Substitutions in a minibinder against a protein-disulfide isomerase-like protein

The target is a protein-disulfide isomerase-like protein from Alphaproteobacteria, or possibly one domain of it.

Target sequence: MKIDYRWAVAALALAVAGCGKQDATDTGAASNAASPATPAPDGKDWTETVVATPEGGFRMGNPDAPVKLVEYASLTCPHCADFSINGAPKLRDEYVRTGKVSWEFRTFVLNPVDVAVSLLASCQGEGPFFKLVEQTYAEQKNWGAQVSKIPNAEITRIQGLPENQQFGALATAAGMDQFYRARGLSKDKADQCLSDKANLDRLIAIRDRGANQDKITGTPSFLINGKLAEGAFDWNSLSAQLKTAVGS

Starting binder sequence: MSKMTQYKLLEIMASQLEPEDRKEVNPILEQLKKAVDDGDDEEFKKKKKEFLTKFQIIRERRQRRARR

The two are predicted to dock like this:
Amino acid sequence: MKIDYRWAVAALALAVAGCGKQDATDTGAASNAASPATPAPDGKDWTETVVATPEGGFRMGNPDAPVKLVEYASLTCPHCADFSINGAPKLRDEYVRTGKVSWEFRTFVLNPVDVAVSLLASCQGEGPFFKLVEQTYAEQKNWGAQVSKIPNAEITRIQGLPENQQFGALATAAGMDQFYRARGLSKDKADQCLSDKANLDRLIAIRDRGANQDKITGTPSFLINGKLAEGAFDWNSLSAQLKTAVGS
Amino acid sequence: MSKMTQYKLLEIMASQLEPEDRKEVNPILEQLKKAVDDGDDEEFKKKKKEFLTKFQIIRERRQRRARR
């Protein structure tokens, strides 16, 4: 029993195919908890992986990233455009591509033009979303100038339309219907997205979450692993906190 | 579109205003919220027009200052 017990235990452990390590069989739980971020499949990089989130945003990157970055941003905010132009390429290339950080964009609408543009920017789904947002920010000064030139009489006329037609009329007055049409959005699909109650409700829900739950008081704002990144409002201030979060 | 949804869109519009300009519309927003809570559709319609008129005045005032 004593010596035979040692041999019998060892043989039984080998026969059970990895169950015999009484404490080692619990390596599955430790292995699962210690698993590193998953490399991007099949030669893709993580910047090409985009999914819609339950919160109504879009997330680029590794779904198992140890650092989950959320950006609340307005498409009409100049500071958000500055981050998109000067910061977002570095975020994408230095952090998201590595699989250590995932980046969720949550639209934080500030005005009715922001709603119209946001409905159009998401209208072609998750695949083109980040590229379209990048292009929207890159041209913000140009289409923003168009918005500022809309006559007050036209604003008054639009406000008198049925509410499900107001965002479409506003998009046309701003030239934003043509902007996204040039970028692959059909007129019929744009009209559907601009008048769809569920799409509008999604944007309002994102705004309510940001303001009331995540305590967003300005744009851009960032959450790192669910907590407001105090003092992060541009690339320099965000990247300092990202370096700490990833432990580099 | 529900009156609550319309109220939230007006509140979003106001949130972009400078604090001093926002003070001019905040009382109207409070009256709009009360009208929604009370189910007073006629008061809501009246105050929505008042809000939009005040907002337009603020926008025009800011545009004149920017042109100088």

All structures and binding effects described here are computed predictions, and none has been measured.

The first step applies I12→K + E60→K to the starting design, which serves as the reference, and predicted binding goes down. In the reference, I12 of the binder's first helix packs against target V109, L110, N111 and R207, while E60 of its third helix hydrogen-bonds to target N152. The variant has no reliable pose. A lysine at 12 would bring positive charge to a partly nonpolar patch beside an arginine, and one at 60 cannot accept a hydrogen bond as glutamate does. Either could be responsible.

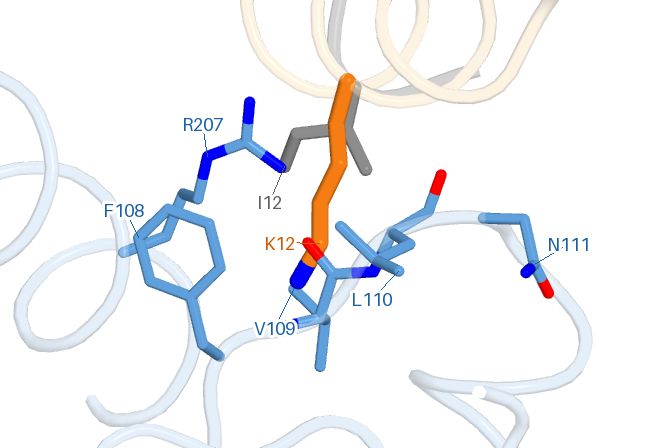
I12→K laid onto the earlier pose near target V109, L110, N111 and R207, with the old side chain gray, the new one orange and target residues blue. Throughout, dashed lines are the polar contacts of just the one model drawn; only those that persist from model to model count as bonds in the text.

With L9→F + E11→D, both in the first helix, predicted affinity for the target decreases. Binder L9 rests against a hydrophobic surface formed by target F167, L200 and I204, whereas E11 has no lasting contact. The variant cannot be placed with confidence. Phenylalanine may be too bulky for the leucine's site, and aspartate generally suits a helix less well than glutamate, but this step cannot separate the two effects.

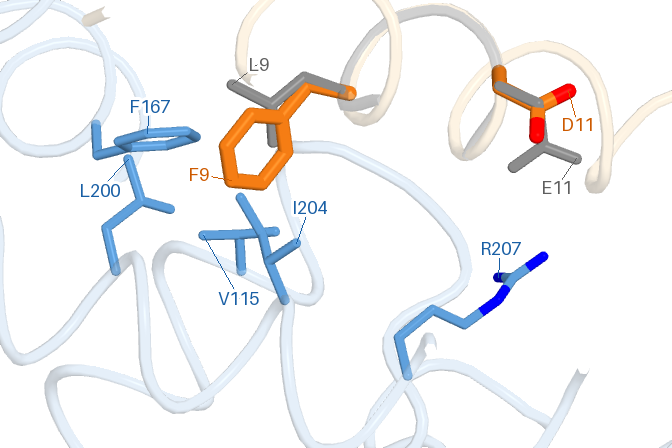
L9→F + E11→D laid onto the earlier pose, with target F167, L200, I204 and R207.

For the E11→R variant, modelled affinity declines. The binder's glutamate has no steady partner to lose and the variant's pose is uncertain, so contacts do not explain the result. Target R207 lies nearby, however, and reversing the charge may turn a loose attraction into repulsion.

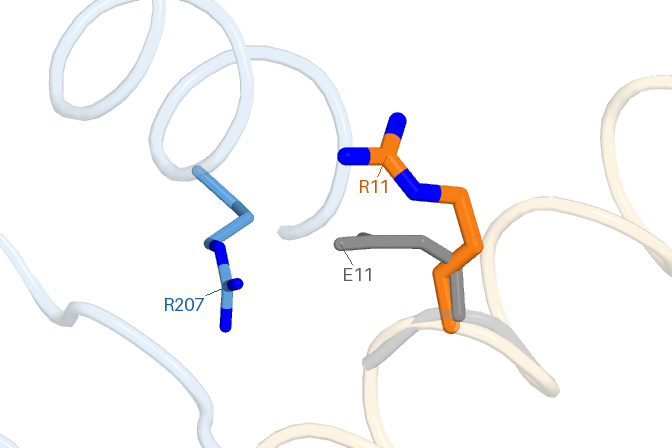
E11→R laid onto the earlier pose beside target R207.

M1→N + I12→Y probably leaves the binder holding the target less tightly, according to the model. M1, in the binder's terminal loop, lies against target E163 and L200, and asparagine offers less nonpolar surface for such packing. Tyrosine at 12 would have to fit a broad ring where isoleucine meets target V109, L110, N111 and R207. No dependable pose emerges to show which change matters more.

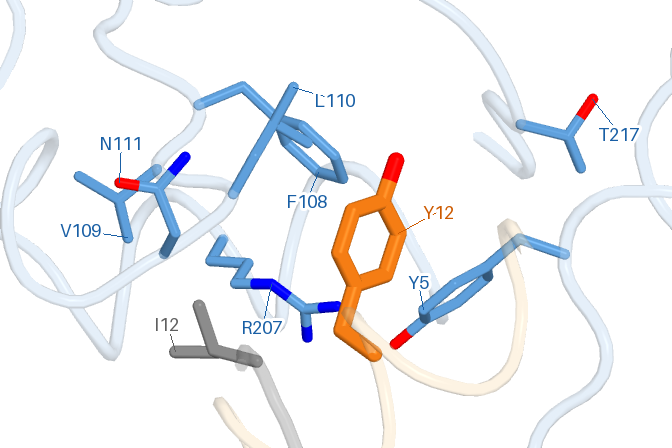
I12→Y with the surrounding target residues, including V109, L110, N111 and R207.

With E11→R + I12→L in place, the target is predicted to be engaged less well than by the reference, again without a trustworthy pose. Leucine keeps the size and hydrophobicity of binder I12, although it branches differently and might meet the target's V109 to N111 loop differently. Since E11→R is unfavorable by itself, the result says little about the leucine. The starting design remains the reference.

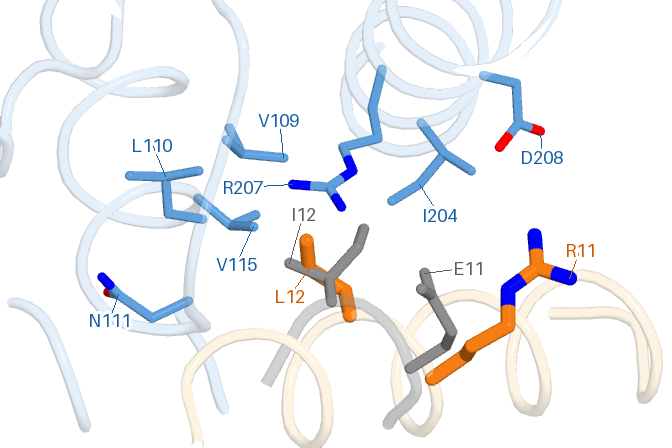
E11→R + I12→L near target V109, L110, N111 and R207.

For binding to the target, Q16→E is predicted to be beneficial. Q16, in the loop after the binder's first helix, only grazes target L110 and N111, whereas the glutamate packs against N111. A carboxylate is a good acceptor for an asparagine's amide, which may favor this closer approach. The pose also shifts: binder Q63 gains a hydrogen bond to target N152, while binder I12 and L52 lose their packing on target V109 and Q159, respectively. The gain therefore need not be purely local. This variant becomes the reference.

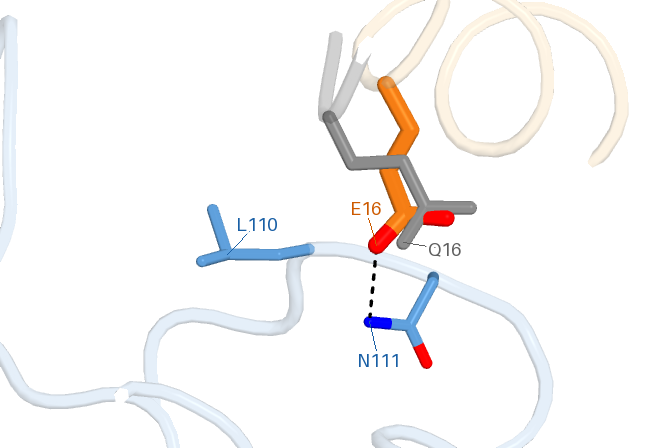
Q16→E beside target L110 and N111.

On introducing K48→F, predicted binding goes down sharply. K48, in the binder's third helix, forms a salt bridge with target E163, and the variant has no reliable pose. Phenylalanine removes the complementary charge and puts a bulky nonpolar ring beside a carboxylate that prefers water or a polar partner. Both may contribute to the loss.

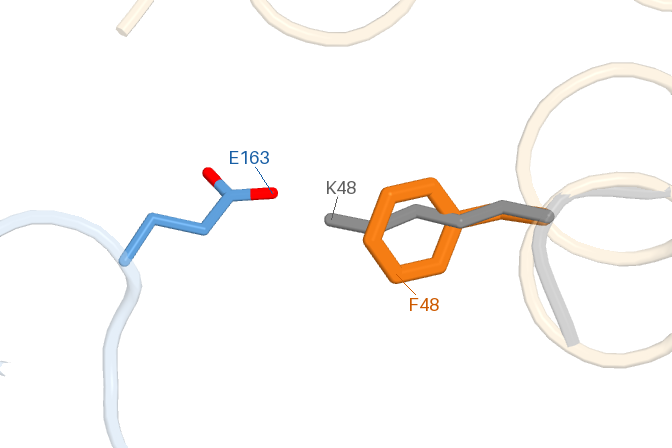
K48→F laid onto the earlier pose beside target E163.

The S15→Y variant's computed affinity for the target decreases. Serine, near the end of the binder's first helix, makes only glancing contact with target L110 and R207. Tyrosine does pack against L110, but the pose shifts. A plausible reading is that the ring is too large to fit without moving the binder, which costs more than the added packing returns.

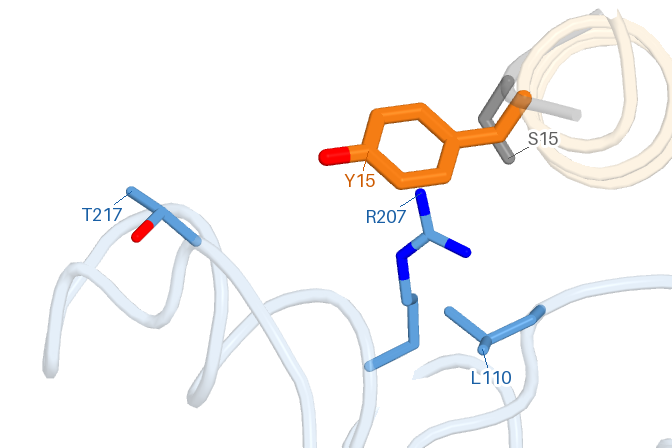
S15→Y with target L110, R207 and T217.

For the T5→Y variant, predicted affinity declines steeply. In the reference, T5 of the binder's first helix packs on target L200 and hydrogen-bonds to target D201. The variant's placement is uncertain. Tyrosine retains a hydroxyl but holds it much farther from the backbone, so it probably cannot reproduce that bond and may crowd the facing target helix.

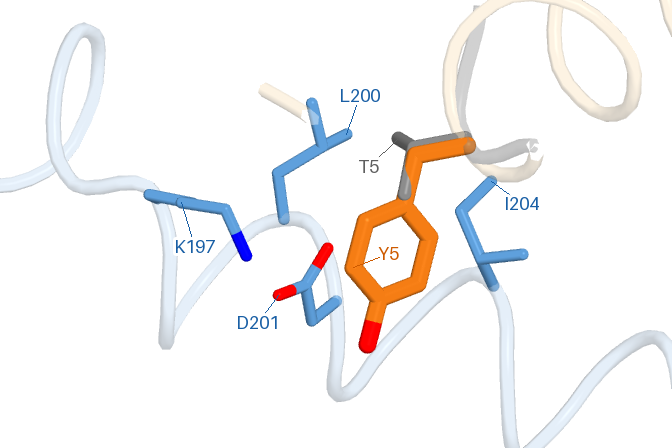
T5→Y laid onto the earlier pose, with target K197, L200, D201 and I204.

The model suggests that L17→M leaves the binder holding the target more tightly. Neither leucine nor methionine at this binder loop position makes a steady target contact, so the contacts offer no explanation. An indirect effect on the loop that carries E16 is conceivable. The substitution is carried forward into the reference.

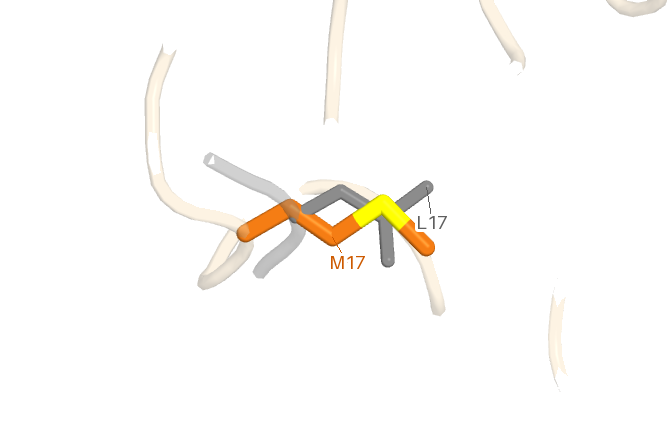
L17→M, with no target residue close enough to be drawn.

With S15→T in place, the target is predicted to be engaged better than by the reference. In the current reference, binder S15 hydrogen-bonds to the backbone of target L110. Threonine instead packs against L110 and target R207, and hydrogen-bonds to R207. Its extra methyl group seems to supply packing while the hydroxyl stays available, without the bulk that tyrosine brings here. T15 joins E16 and M17 in the reference.

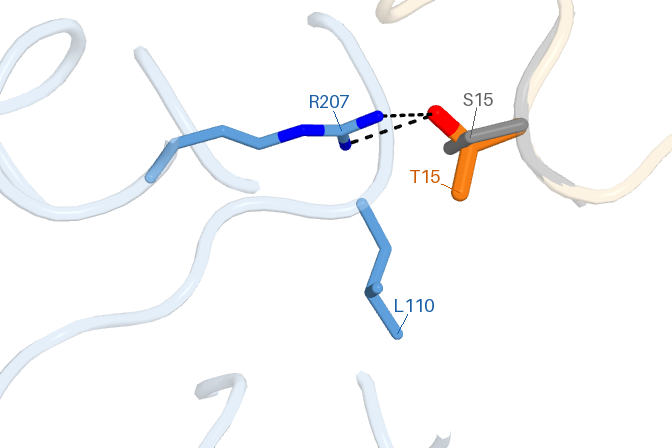
S15→T beside target L110 and R207.

For binding to the target, T5→D + E16→T is predicted to be very harmful. Binder T5 now only brushes target L200, D201 and I204, while binder E16 packs on target L110 and hydrogen-bonds to N111. The variant yields no dependable pose. Aspartate at 5 would bring a negative charge close to D201, and threonine at 16 may be too short to reach N111. The loss cannot be assigned to either alone.

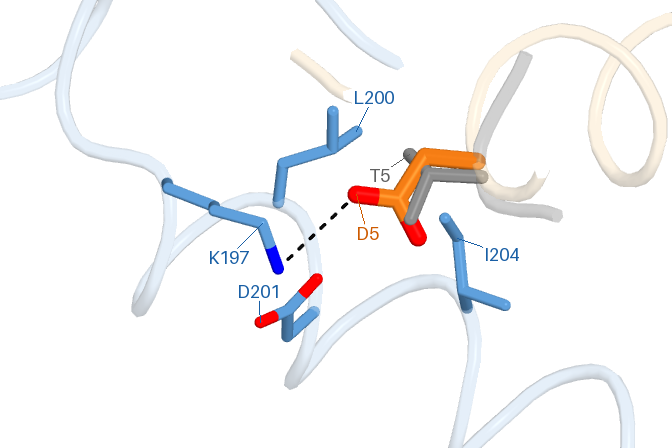
T5→D near target K197, L200, D201 and I204.

After M1→T, predicted binding stays roughly where it was. The binder's methionine packs on target E163, whereas threonine keeps no regular contact. The pose shifts, and the salt bridge between binder K48 and target E163 is also lost. The terminal contact thus appears dispensable, and the large penalty for K48→F may reflect more than a missing salt bridge. The reference keeps M1.

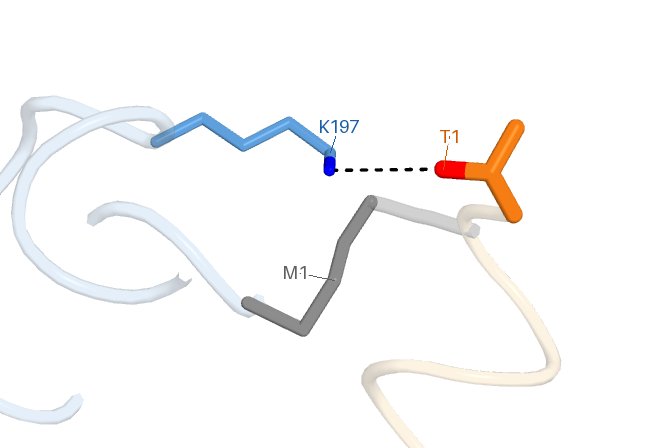
M1→T near target K197, with the old binder laid onto the new pose.

The E16→Y variant's predicted affinity for the target decreases greatly. The binder's glutamate packs on target L110 and hydrogen-bonds to N111, but tyrosine lies against target I3, W7, P112 and Q159 in a different pose. These new contacts belong to another arrangement of the complex, and they apparently do not compensate for the one given up.

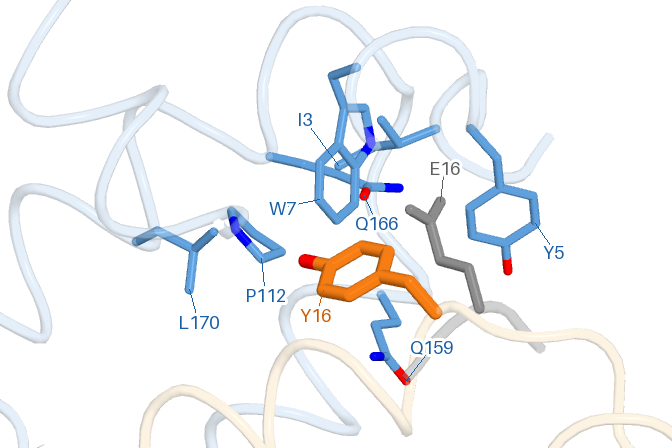
E16→Y with target I3, W7, P112 and Q159, the old binder laid onto the new pose.

For the E16→K variant, modelled affinity declines markedly. Lysine keeps neither the packing on target L110 nor the hydrogen bond to N111, and finds no other stable partner. The pose shifts, and binder K8 no longer packs on target D208. Lysine has ample length but cannot accept a hydrogen bond, so the results at 16 together suggest that both reach and a strong acceptor matter.

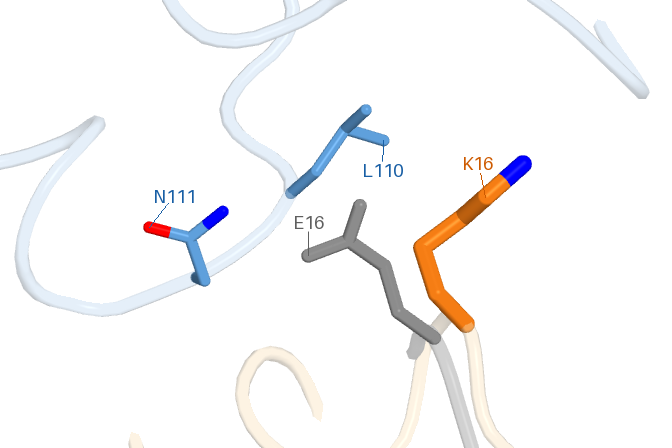
E16→K beside target L110 and N111.

L9→F, now on its own, probably leaves the binder holding the target far less tightly, going by the prediction. The phenylalanine retains the leucine's contacts with target F167, L200 and I204 and also reaches V115. Elsewhere, binder E11 gains a salt bridge with target R207, while binder K8 loses its packing on target D208. The added contacts do not account for the loss, but the ring may fit poorly and disturb how the first helix sits. A larger hydrophobic side chain is not necessarily a better one.

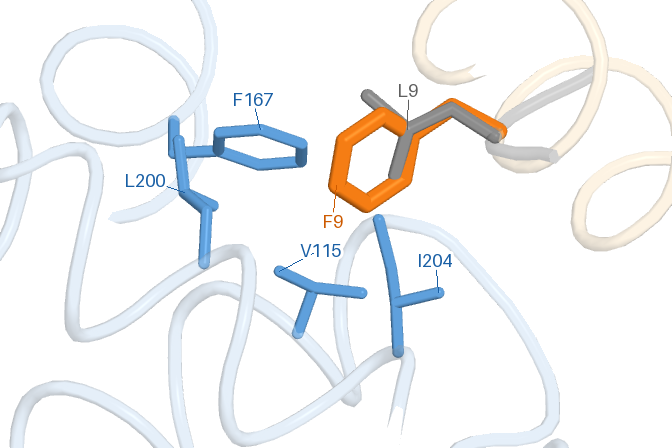
L9→F with target V115, F167, L200 and I204.

With F55→Y + R62→M in place, the target is predicted to be engaged better than by the reference. Both positions lie in the binder's third helix, and neither has a steady target contact beforehand. Tyrosine, extended by its hydroxyl, just reaches target P112 and Q159, while methionine remains out of contact. So faint a change hardly explains the gain, and neither substitution can be credited alone. Both are carried forward.

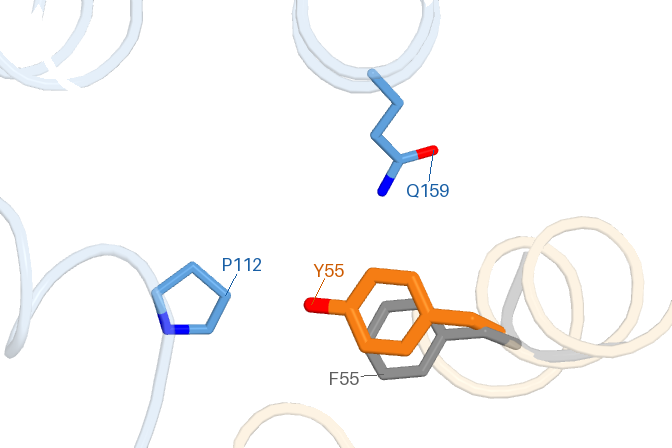
F55→Y near target P112 and Q159.

For binding to the target, Q6→S is predicted to be of little consequence. Q6, in the binder's first helix, both packs on and hydrogen-bonds to target E163. Serine gives up the packing but keeps a hydrogen bond, and binder M1 gains packing on target L200. A short donor thus seems to serve about as well as a long one. The reference retains Q6.

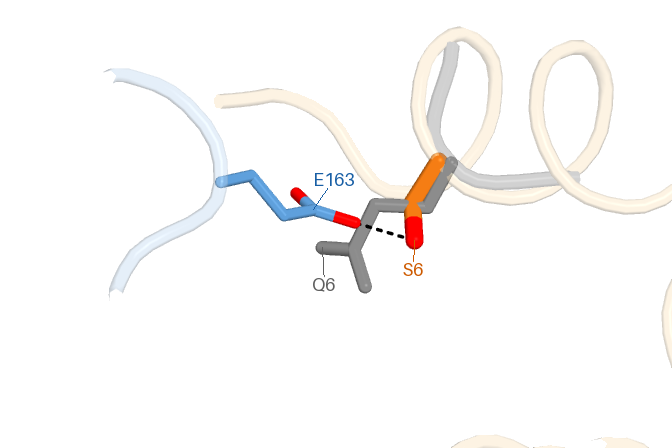
Q6→S beside target E163.

The best design overall carries S15→T + Q16→E + L17→M + F55→Y + R62→M. It is predicted to bind far better than the starting design, and its interface is modelled with confidence.

Final binder sequence: MSKMTQYKLLEIMATEMEPEDRKEVNPILEQLKKAVDDGDDEEFKKKKKEFLTKYQIIRERMQRRARR

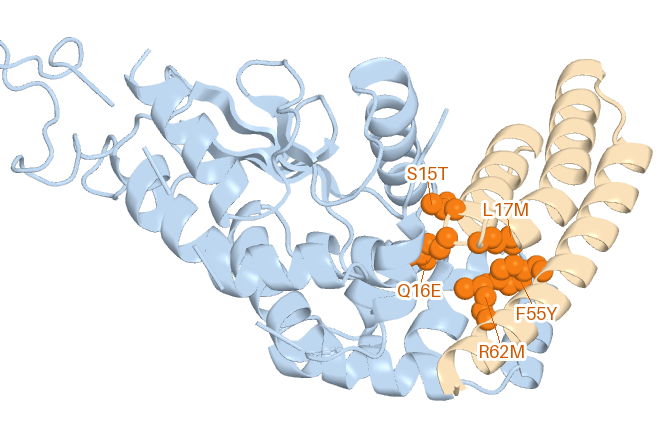
The final complex, with the target pale blue, the binder pale orange and the side chains that differ from the start as orange spheres.

Against this target, the predictions favor an interface built on the binder's first helix and the loop after it, with aliphatic side chains of moderate size at its center. Binder L9 covers target F167, L200 and I204, I12 meets target V109, N111 and R207, and M13 rests on target P112. The case for leucine at 9 is direct, whereas I12 is only ever changed alongside another residue and M13 is untested. Binder position 15 is best served by a small hydroxyl-bearing residue, threonine, against target L110 and R207, and position 16 by glutamate, which hydrogen-bonds to target N111.

Around this center, the favored design offers complementary charges and hydrogen bonds. Binder K8 pairs with target D208, and binder K48 and a donor at position 6 both meet target E163. In the binder's third helix, Q56 bonds to target T156, and R59 and Q63 to target N152, with R59 also packing on I155, although these positions are not varied. M17 and the combination of Y55 and M62 are favored for reasons the contacts leave unclear, and position 1 tolerates threonine. The predictions argue against the aromatic rings tried at binder positions 5, 9, 15, 16 and 48, even where they add contacts, and against positive charge at 11 or 16.